A binder for the GIY-YIG nuclease family protein of Pacificispira spongiicola faces a problem of mixed chemistry. The target is rich in acidic residues, which attract positive charge, but attraction alone seldom fixes an orientation. That usually requires nonpolar surfaces that fit and hydrogen bonds that line up.

Target sequence: MATMEDVQNIANEYAVRYGNMNMHWSDPWDIQCNFDQTWPNNGRPGCYAIFDHDLELIYIGKTNNLGKRLGDYFKVDPTDPTRKRGVPKIPEAWGAEPNFVLTVALDNAYEAPSLEEYLIEKFQPLGNTIGIKT

The starting point was an arginine-rich minibinder of 69 residues with two helices: DKLAYIRRQLRRYRRRKREARRQLRAVRRSNNPDPDEKRRRISRYTSAIRRAETVLPYYQRELERLENQ

Modelled complex:
Amino acid sequence: MATMEDVQNIANEYAVRYGNMNMHWSDPWDIQCNFDQTWPNNGRPGCYAIFDHDLELIYIGKTNNLGKRLGDYFKVDPTDPTRKRGVPKIPEAWGAEPNFVLTVALDNAYEAPSLEEYLIEKFQPLGNTIGIKT
Amino acid sequence: DKLAYIRRQLRRYRRRKREARRQLRAVRRSNNPDPDEKRRRISRYTSAIRRAETVLPYYQRELERLENQ
């Protein structure tokens, strides 16, 4: 099972091997603690990795705008003061409750699809293998 | 309420780290006849220790930040 360090190490290996991509990693980002903060690498293209409460990797994705994509998944529900980010609009197919996010910003949006594909192939996260092609 | 959540997360990951270390010591000392199972268990517990060590500093910093407000 993949840890945050495993994801970072494999992505950094890929970056060196395939043209020295510049990778701007975020710190681990607890979704609940940071309900009122700007997402890490907001506005940047890149990839994101989502981990559950056991810190198991559950999903890898890519986007042209990291903050927008993560904000779409983890919207604030103004009608539930006990769950500030607690009504996520994530696929049931992830099969686990997300707790942490890592983001990696890339210089160019066109770099993100290859990094995403490499990480998905390497780690086979449950969220990427359930619900694909539907 | 954020402070209570962070304290729960610190306790949770500290406990997981201690348990994983205890299990790692036990499996290393065992006379397990299946060396592949022994290697898999060592890898699992080592990974659990690494996961806790990744996030504990984050929660500790958040706790200190909130207590200093």

All structures and binding outcomes here came from a model, and none was measured. The starting sequence, the first working design, could not be placed reliably on the target.

## Design 1

Arg12Gln removed a charge from the binder's first helix, where the arginine had no assignable partner. The edit was predicted to be harmful. The binder still lacked a settled position, so no contact explained the loss.

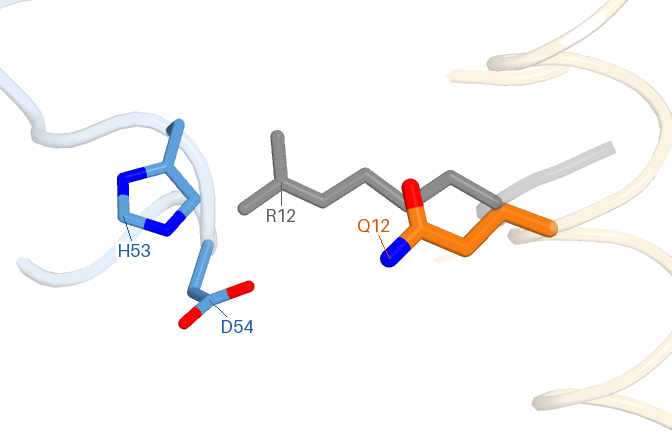
Arg12Gln is shown with target His53 and Asp54, the old side chain in gray, the new in orange and target residues in blue. The close-ups each come from a single predicted structure, whose polar contacts are dashed; the description keeps to bonds found in a majority of the models.

## Design 2

Tyr5Phe, Val55Tyr and Tyr59Trp changed the binder's aromatic content at three positions without established contacts. The variant was expected to be a weaker binder, and its placement remained uncertain.

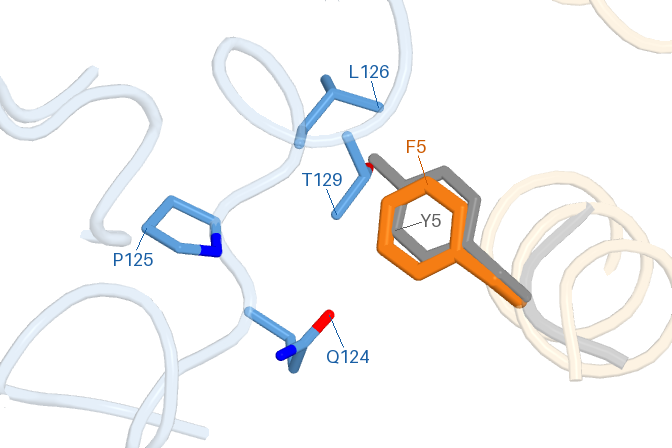
Tyr5Phe is shown with target Gln124, Pro125, Leu126 and Thr129, the old binder laid onto the new pose.

## Design 3

Ile6Phe, Tyr13Phe and Arg16Tyr put new rings along the first helix, replacing residues with no known partners. This design was predicted to bind more weakly. No dependable interface formed around the rings.

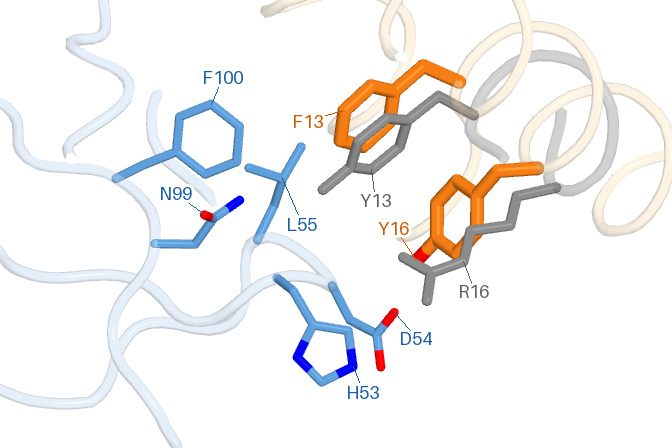
Tyr13Phe and Arg16Tyr are shown with target His53, Asp54, Leu55, Asn99 and Phe100.

## Design 4

Lys2Glu reversed a charge on the still unplaced first helix, while Arg12Lys and Arg16Lys exchanged guanidinium groups for amines. By the model, the result was less likely to bind. No contacts could be assigned to explain why.

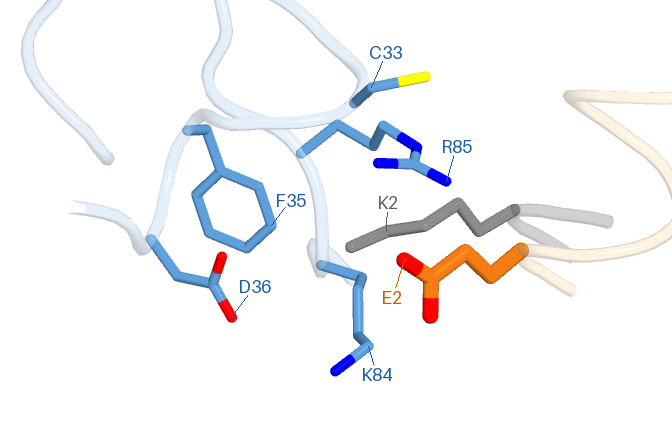
Lys2Glu is shown with target Cys33, Phe35, Asp36, Lys84 and Arg85.

## Design 5

Gln9Ile, Arg16Glu and Val55Tyr added nonpolar bulk to both helices and reversed another charge, again at positions without defined partners. Together they were predicted to be harmful, and the binding geometry stayed unresolved.

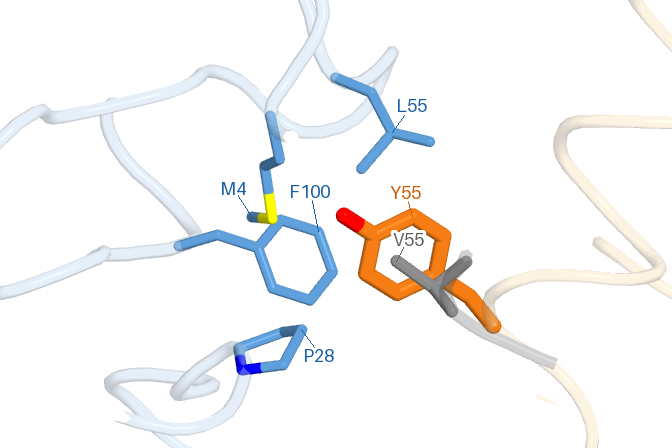
Val55Tyr is shown with target Met4, Pro28, Leu55 and Phe100.

## Design 6

Ile6Leu moved the branch point of a first-helix side chain with no assigned contact. The edit was predicted to be neutral, perhaps because size and hydrophobicity were preserved. The orientation stayed uncertain, and isoleucine was kept.

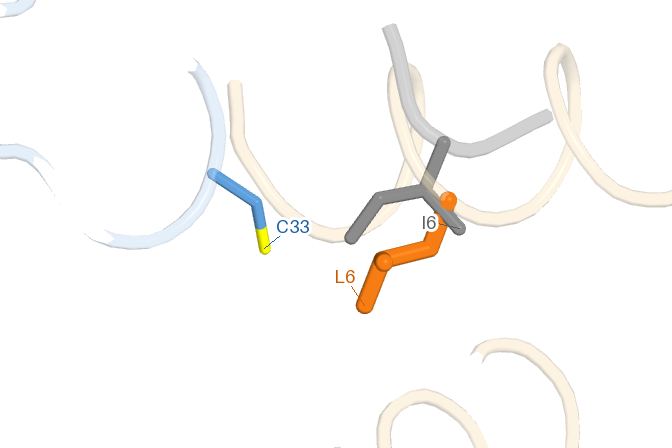
Ile6Leu is shown with target Cys33.

## Design 7

Ile6Gly removed the same side chain entirely. The variant was predicted to bind more weakly and still had no reliable placement. Unlike leucine, glycine favors helices poorly, which may have mattered.

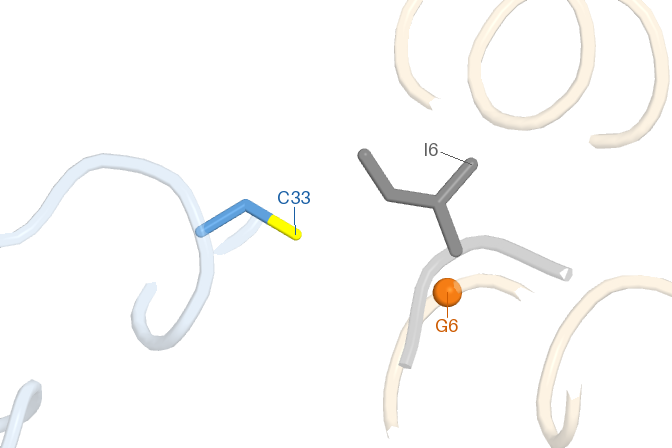
Ile6Gly is shown with target Cys33.

## Design 8

Arg50Lys, Arg51Tyr and Tyr59Asp lowered the positive charge of the second helix, whose contacts were undefined. A weaker binder was expected from this combination. No trustworthy interface emerged to suggest a cause.

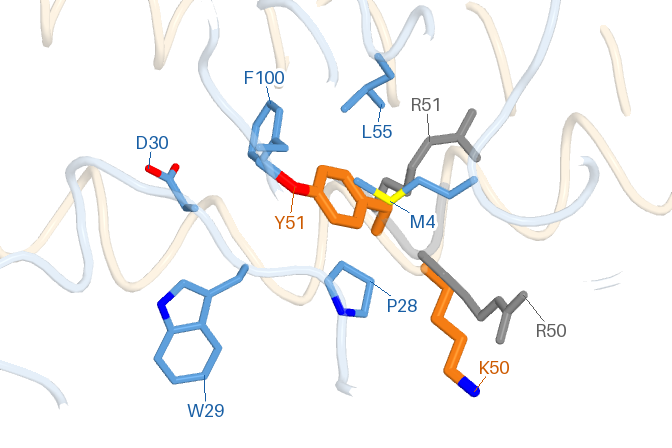
Arg51Tyr and Arg50Lys are shown with target Met4, Pro28, Trp29, Asp30, Leu55 and Phe100, the old binder laid onto the new pose.

## Design 9

Tyr59Asn replaced a second-helix ring, of unknown contacts, with a small amide. The model made this design less likely to bind and again could not position it firmly.

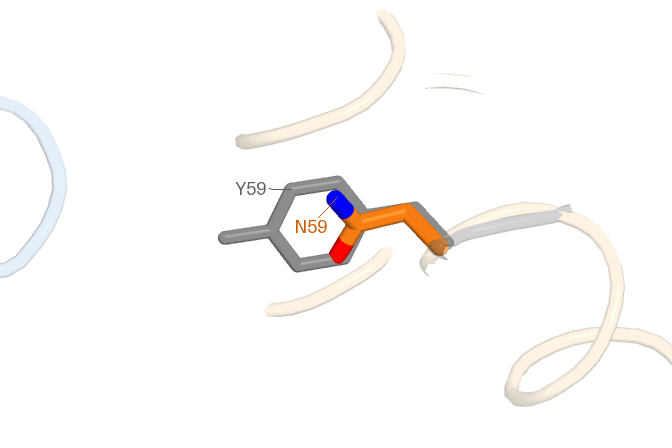
Tyr59Asn is shown with the old binder laid onto the new pose and no target residue close enough to draw.

## Design 10

Tyr59Phe removed only the hydroxyl of that tyrosine. The edit was predicted to be harmful, with placement still unsettled. Since neither an amide nor a bare ring had substituted, the position may have needed both ring and hydroxyl.

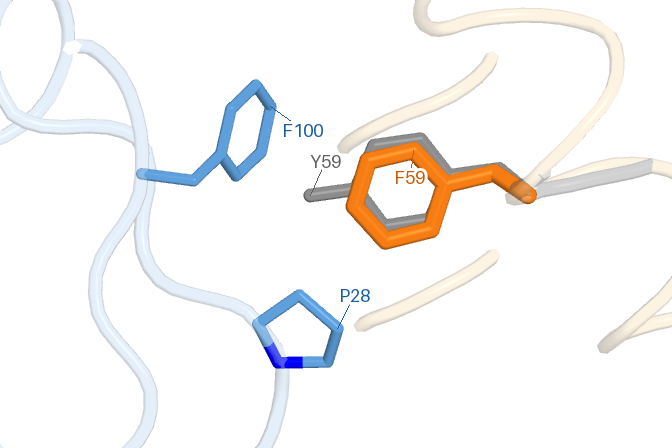
Tyr59Phe is shown with target Pro28 and Phe100, the old binder laid onto the new pose.

## Design 11

Tyr58Met exchanged the neighboring tyrosine, also without assigned partners, for a flexible thioether. The variant was predicted to bind far more tightly and became the working design.

The binder now took a well-defined position, with Met58 lying against target Pro28, Trp29 and Asp30. A slender nonpolar chain probably conformed to this loop better than a rigid ring. As the only edit, it accounted for the gain.

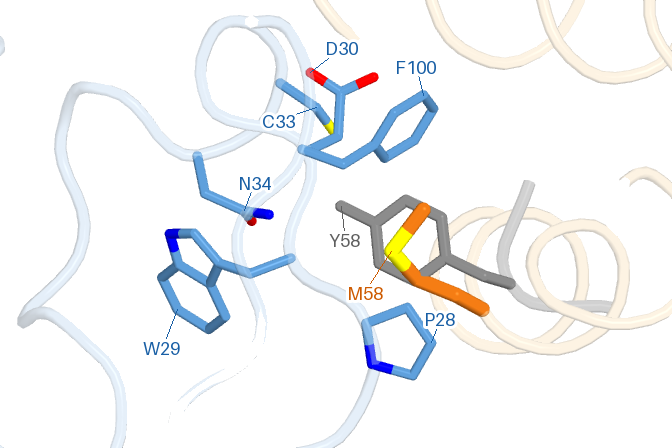
Tyr58Met is shown with target Pro28, Trp29, Asp30, Cys33, Asn34 and Phe100.

## Design 12

Arg44Gln neutralized a second-helix residue that made no persistent contact with the target. The edit was predicted to be harmless but brought no gain. Glutamine found no partner either, which probably explained the indifference, and arginine stayed.

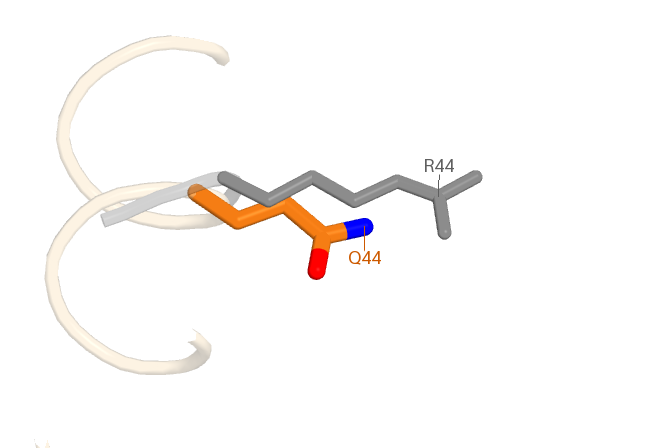
Arg44Gln is shown with no target residue close enough to draw.

## Design 13

Arg16Phe, Ala48Lys and Arg51Asp came together. Binder Arg16 had hydrogen-bonded to the target's His53 backbone and paired with Asp54, while Ala48 had no lasting contact. Arg51 had rested on target Thr3 and Leu55 and formed a salt bridge with Glu56. The edits were predicted to stabilize the complex greatly, and all were carried forward.

The binder shifted. Phe16 lay against target Asp54 and Leu55, and Lys48 only grazed Thr3 and Glu56. Asp51 touched target Met4 and hydrogen-bonded to the backbone of Met4 and Glu5. These residues begin a helix, where exposed amide groups suit a carboxylate.

Binder Arg44 took over the salt bridge to Glu56, Arg12 reached His53 and Tyr13 reached Leu55, while Lys2 and Ile6 lost their hold on target Cys33. Backbone recognition and added packing plausibly outweighed the losses, though no edit could be credited alone.

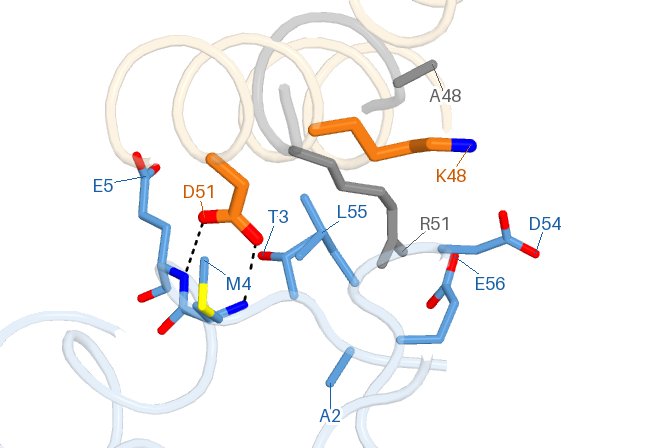
Arg51Asp and Ala48Lys are shown with target Thr3, Met4, Glu5, Asp54, Leu55 and Glu56.

## Design 14

Arg44Asn, Met58Pro and Tyr59Gln altered the second helix. Arg44 had paired with target Glu56, Met58 had covered Pro28, and Tyr59 had hydrogen-bonded to Asp30 while lying against it and Phe100. The set was predicted to destabilize the complex severely.

Asn44 merely brushed target Met1 and Thr3, Pro58 made no steady contact, and Gln59 kept the hydrogen bond without the packing. Renewed contacts with target Cys33, and one between binder Val55 and target Met4, did not compensate. The lost interactions probably contributed, and proline may also have distorted the helix.

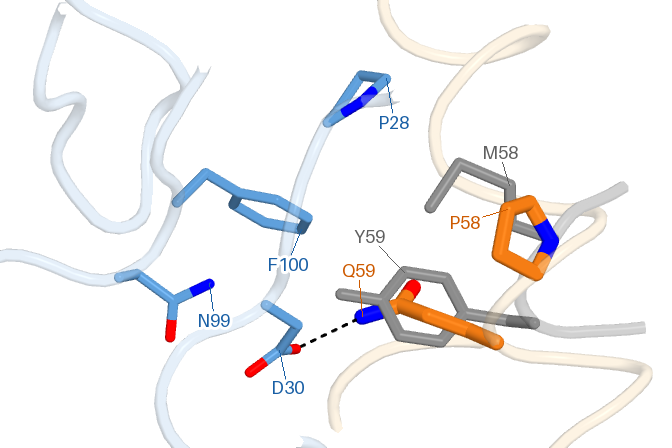
Tyr59Gln and Met58Pro are shown with target Pro28, Asp30, Asn99 and Phe100.

## Design 15

Lys2Arg, Gln9Lys and Thr54Val were made together. Binder Lys2 had only skimmed target Cys33, Gln9 had been marginally in touch with Asp30 and Asn99, and Thr54 had rested on Pro28. This variant was expected to be a stronger binder and became the working design.

Arg2 settled against Cys33 and hydrogen-bonded to its backbone, while Lys9 bonded to His53 and Asn99. Val54 kept the Pro28 contact with a wholly nonpolar side chain. Binder Arg12 also gained a hydrogen bond to the His53 backbone and a salt bridge to target Asp54. Longer-reaching donors may have secured the first helix, although the edits were not separated.

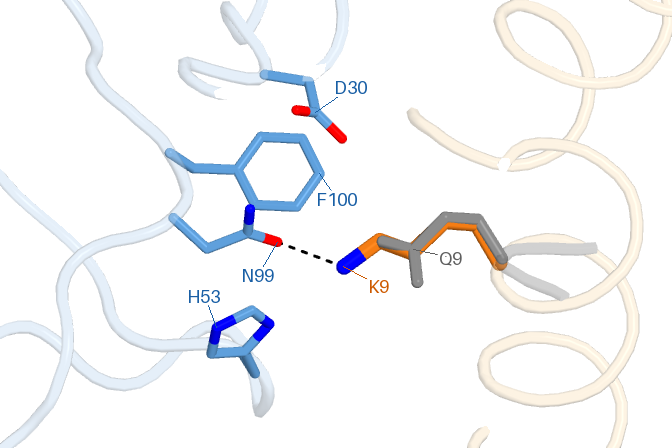
Gln9Lys is shown with target Asp30, His53, Asn99 and Phe100.

## Design 16

Tyr13Phe, Arg50Ala and Asp51Glu changed three polar contacts. Binder Tyr13 had bonded to the target's His53 backbone and packed against Leu55 and Phe100. Arg50 had paired with Glu5, and Asp51 had engaged the Met4 and Glu5 backbone. The design was predicted to bind more weakly.

Phe13 kept the packing without the hydrogen bond, and Ala50 scarcely reached Glu5. Glu51 spread over target Thr3, Met4 and Leu55 but bonded only to Met4. Binder Phe16 lost Leu55, while Arg44 gained a bond to the Met1 backbone. The net loss of polar interactions was a likely cause.

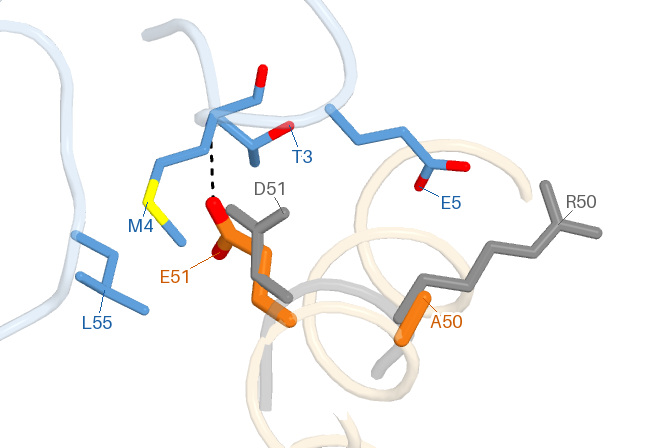
Asp51Glu and Arg50Ala are shown with target Thr3, Met4, Glu5 and Leu55.

## Design 17

Tyr5Met, Phe16Leu and Val55Ala trimmed three side chains. Binder Tyr5 had hydrogen-bonded to target Asp30 and Asn99 and lain across Asp30, Gln32 and Cys33. Phe16 had covered Asp54 and Leu55, and Val55 had touched Pro28 and Phe100. The edits were predicted to destabilize the complex.

Met5 retained only the packing on Gln32 and Cys33, Leu16 kept both partners, and Ala55 lost Pro28. Binder Lys9 gained bonds to Asp30 and Gln32 and Tyr13 packed against His53, but Arg12 lost its backbone bond. The missing hydroxyl and thinner nonpolar cover may both have been costly.

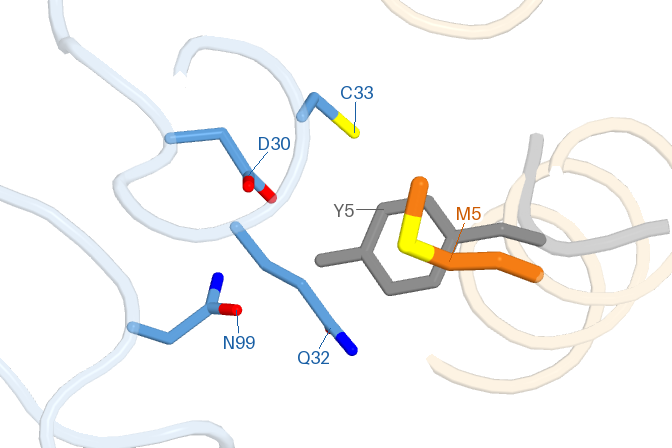
Tyr5Met is shown with target Asp30, Gln32, Cys33 and Asn99.

## Design 18

Lys48Leu, Asp51Ser and Val55Thr changed the middle of the second helix. Lys48 had been at the fringe of target Thr3 and Glu56, Asp51 had held the Met4 and Glu5 backbone, and Val55 had sat against Pro28 and Phe100. By the model, the variant was far less likely to bind.

It could no longer be placed reliably. Removing the carboxylate and putting a hydroxyl against nonpolar surface were plausible causes, but neither was isolated.

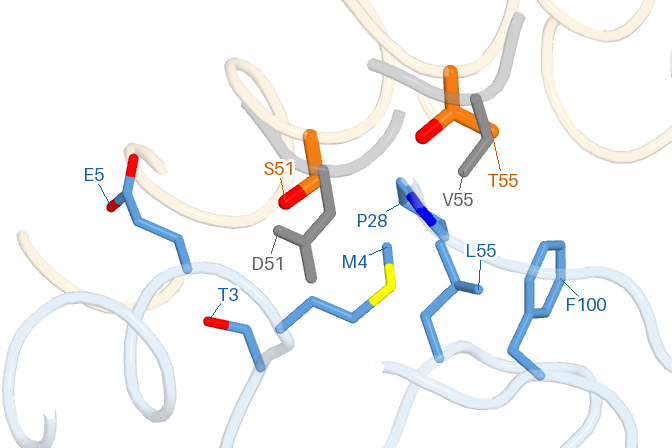
Asp51Ser and Val55Thr are shown with target Thr3, Met4, Glu5, Pro28, Leu55 and Phe100, the variant laid onto the earlier design's pose.

## The final design and its site

Design 15 was the best overall, with a well-defined interface and far tighter predicted binding than the start. It carried Lys2Arg, Gln9Lys, Arg16Phe, Ala48Lys, Arg51Asp, Thr54Val and Tyr58Met.

Final sequence: DRLAYIRRKLRRYRRFKREARRQLRAVRRSNNPDPDEKRRRISRYTSKIRDAEVVLPMYQRELERLENQ

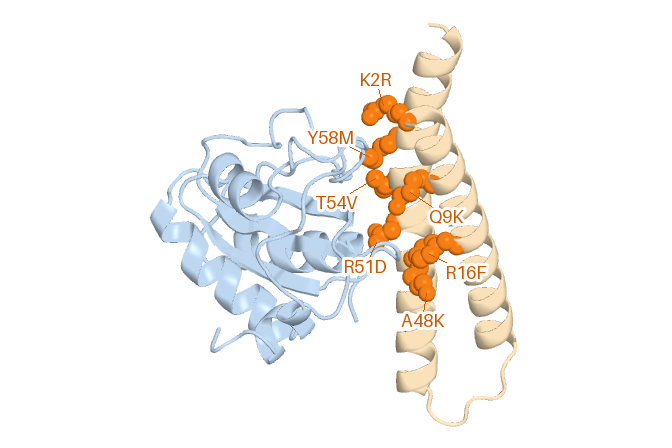
The final complex is shown with the target in pale blue, the binder in pale orange and side chains differing from the start as orange spheres.

The predictions favored nonpolar cover for target Pro28, Leu55 and Phe100, supplied by binder Phe16, Val54, Val55 and Met58. Methionine at 58 had the clearest support, while most other preferences rested on combined edits. Tyrosines at binder positions 5, 13 and 59 joined packing to hydrogen bonds with target Asp30, Asn99 and the His53 backbone.

Around this core, the model favored precisely placed charge. Binder Asp51 met the backbone at the start of the target's first helix, beside Ser47, which bonded to target Glu5 and Asp6. Binder Arg12, Arg44 and Arg50 paired with target Asp54, Glu56 and Glu5, respectively, while Arg2 and Lys9 supplied donors to Cys33, His53 and Asn99.

The predictions disfavored tyrosine or proline at binder position 58, glycine at 6 and replacement of Tyr59. They also went against combinations that stripped the other interface tyrosines of their hydroxyls, replaced Asp51, or made Val55 smaller or polar.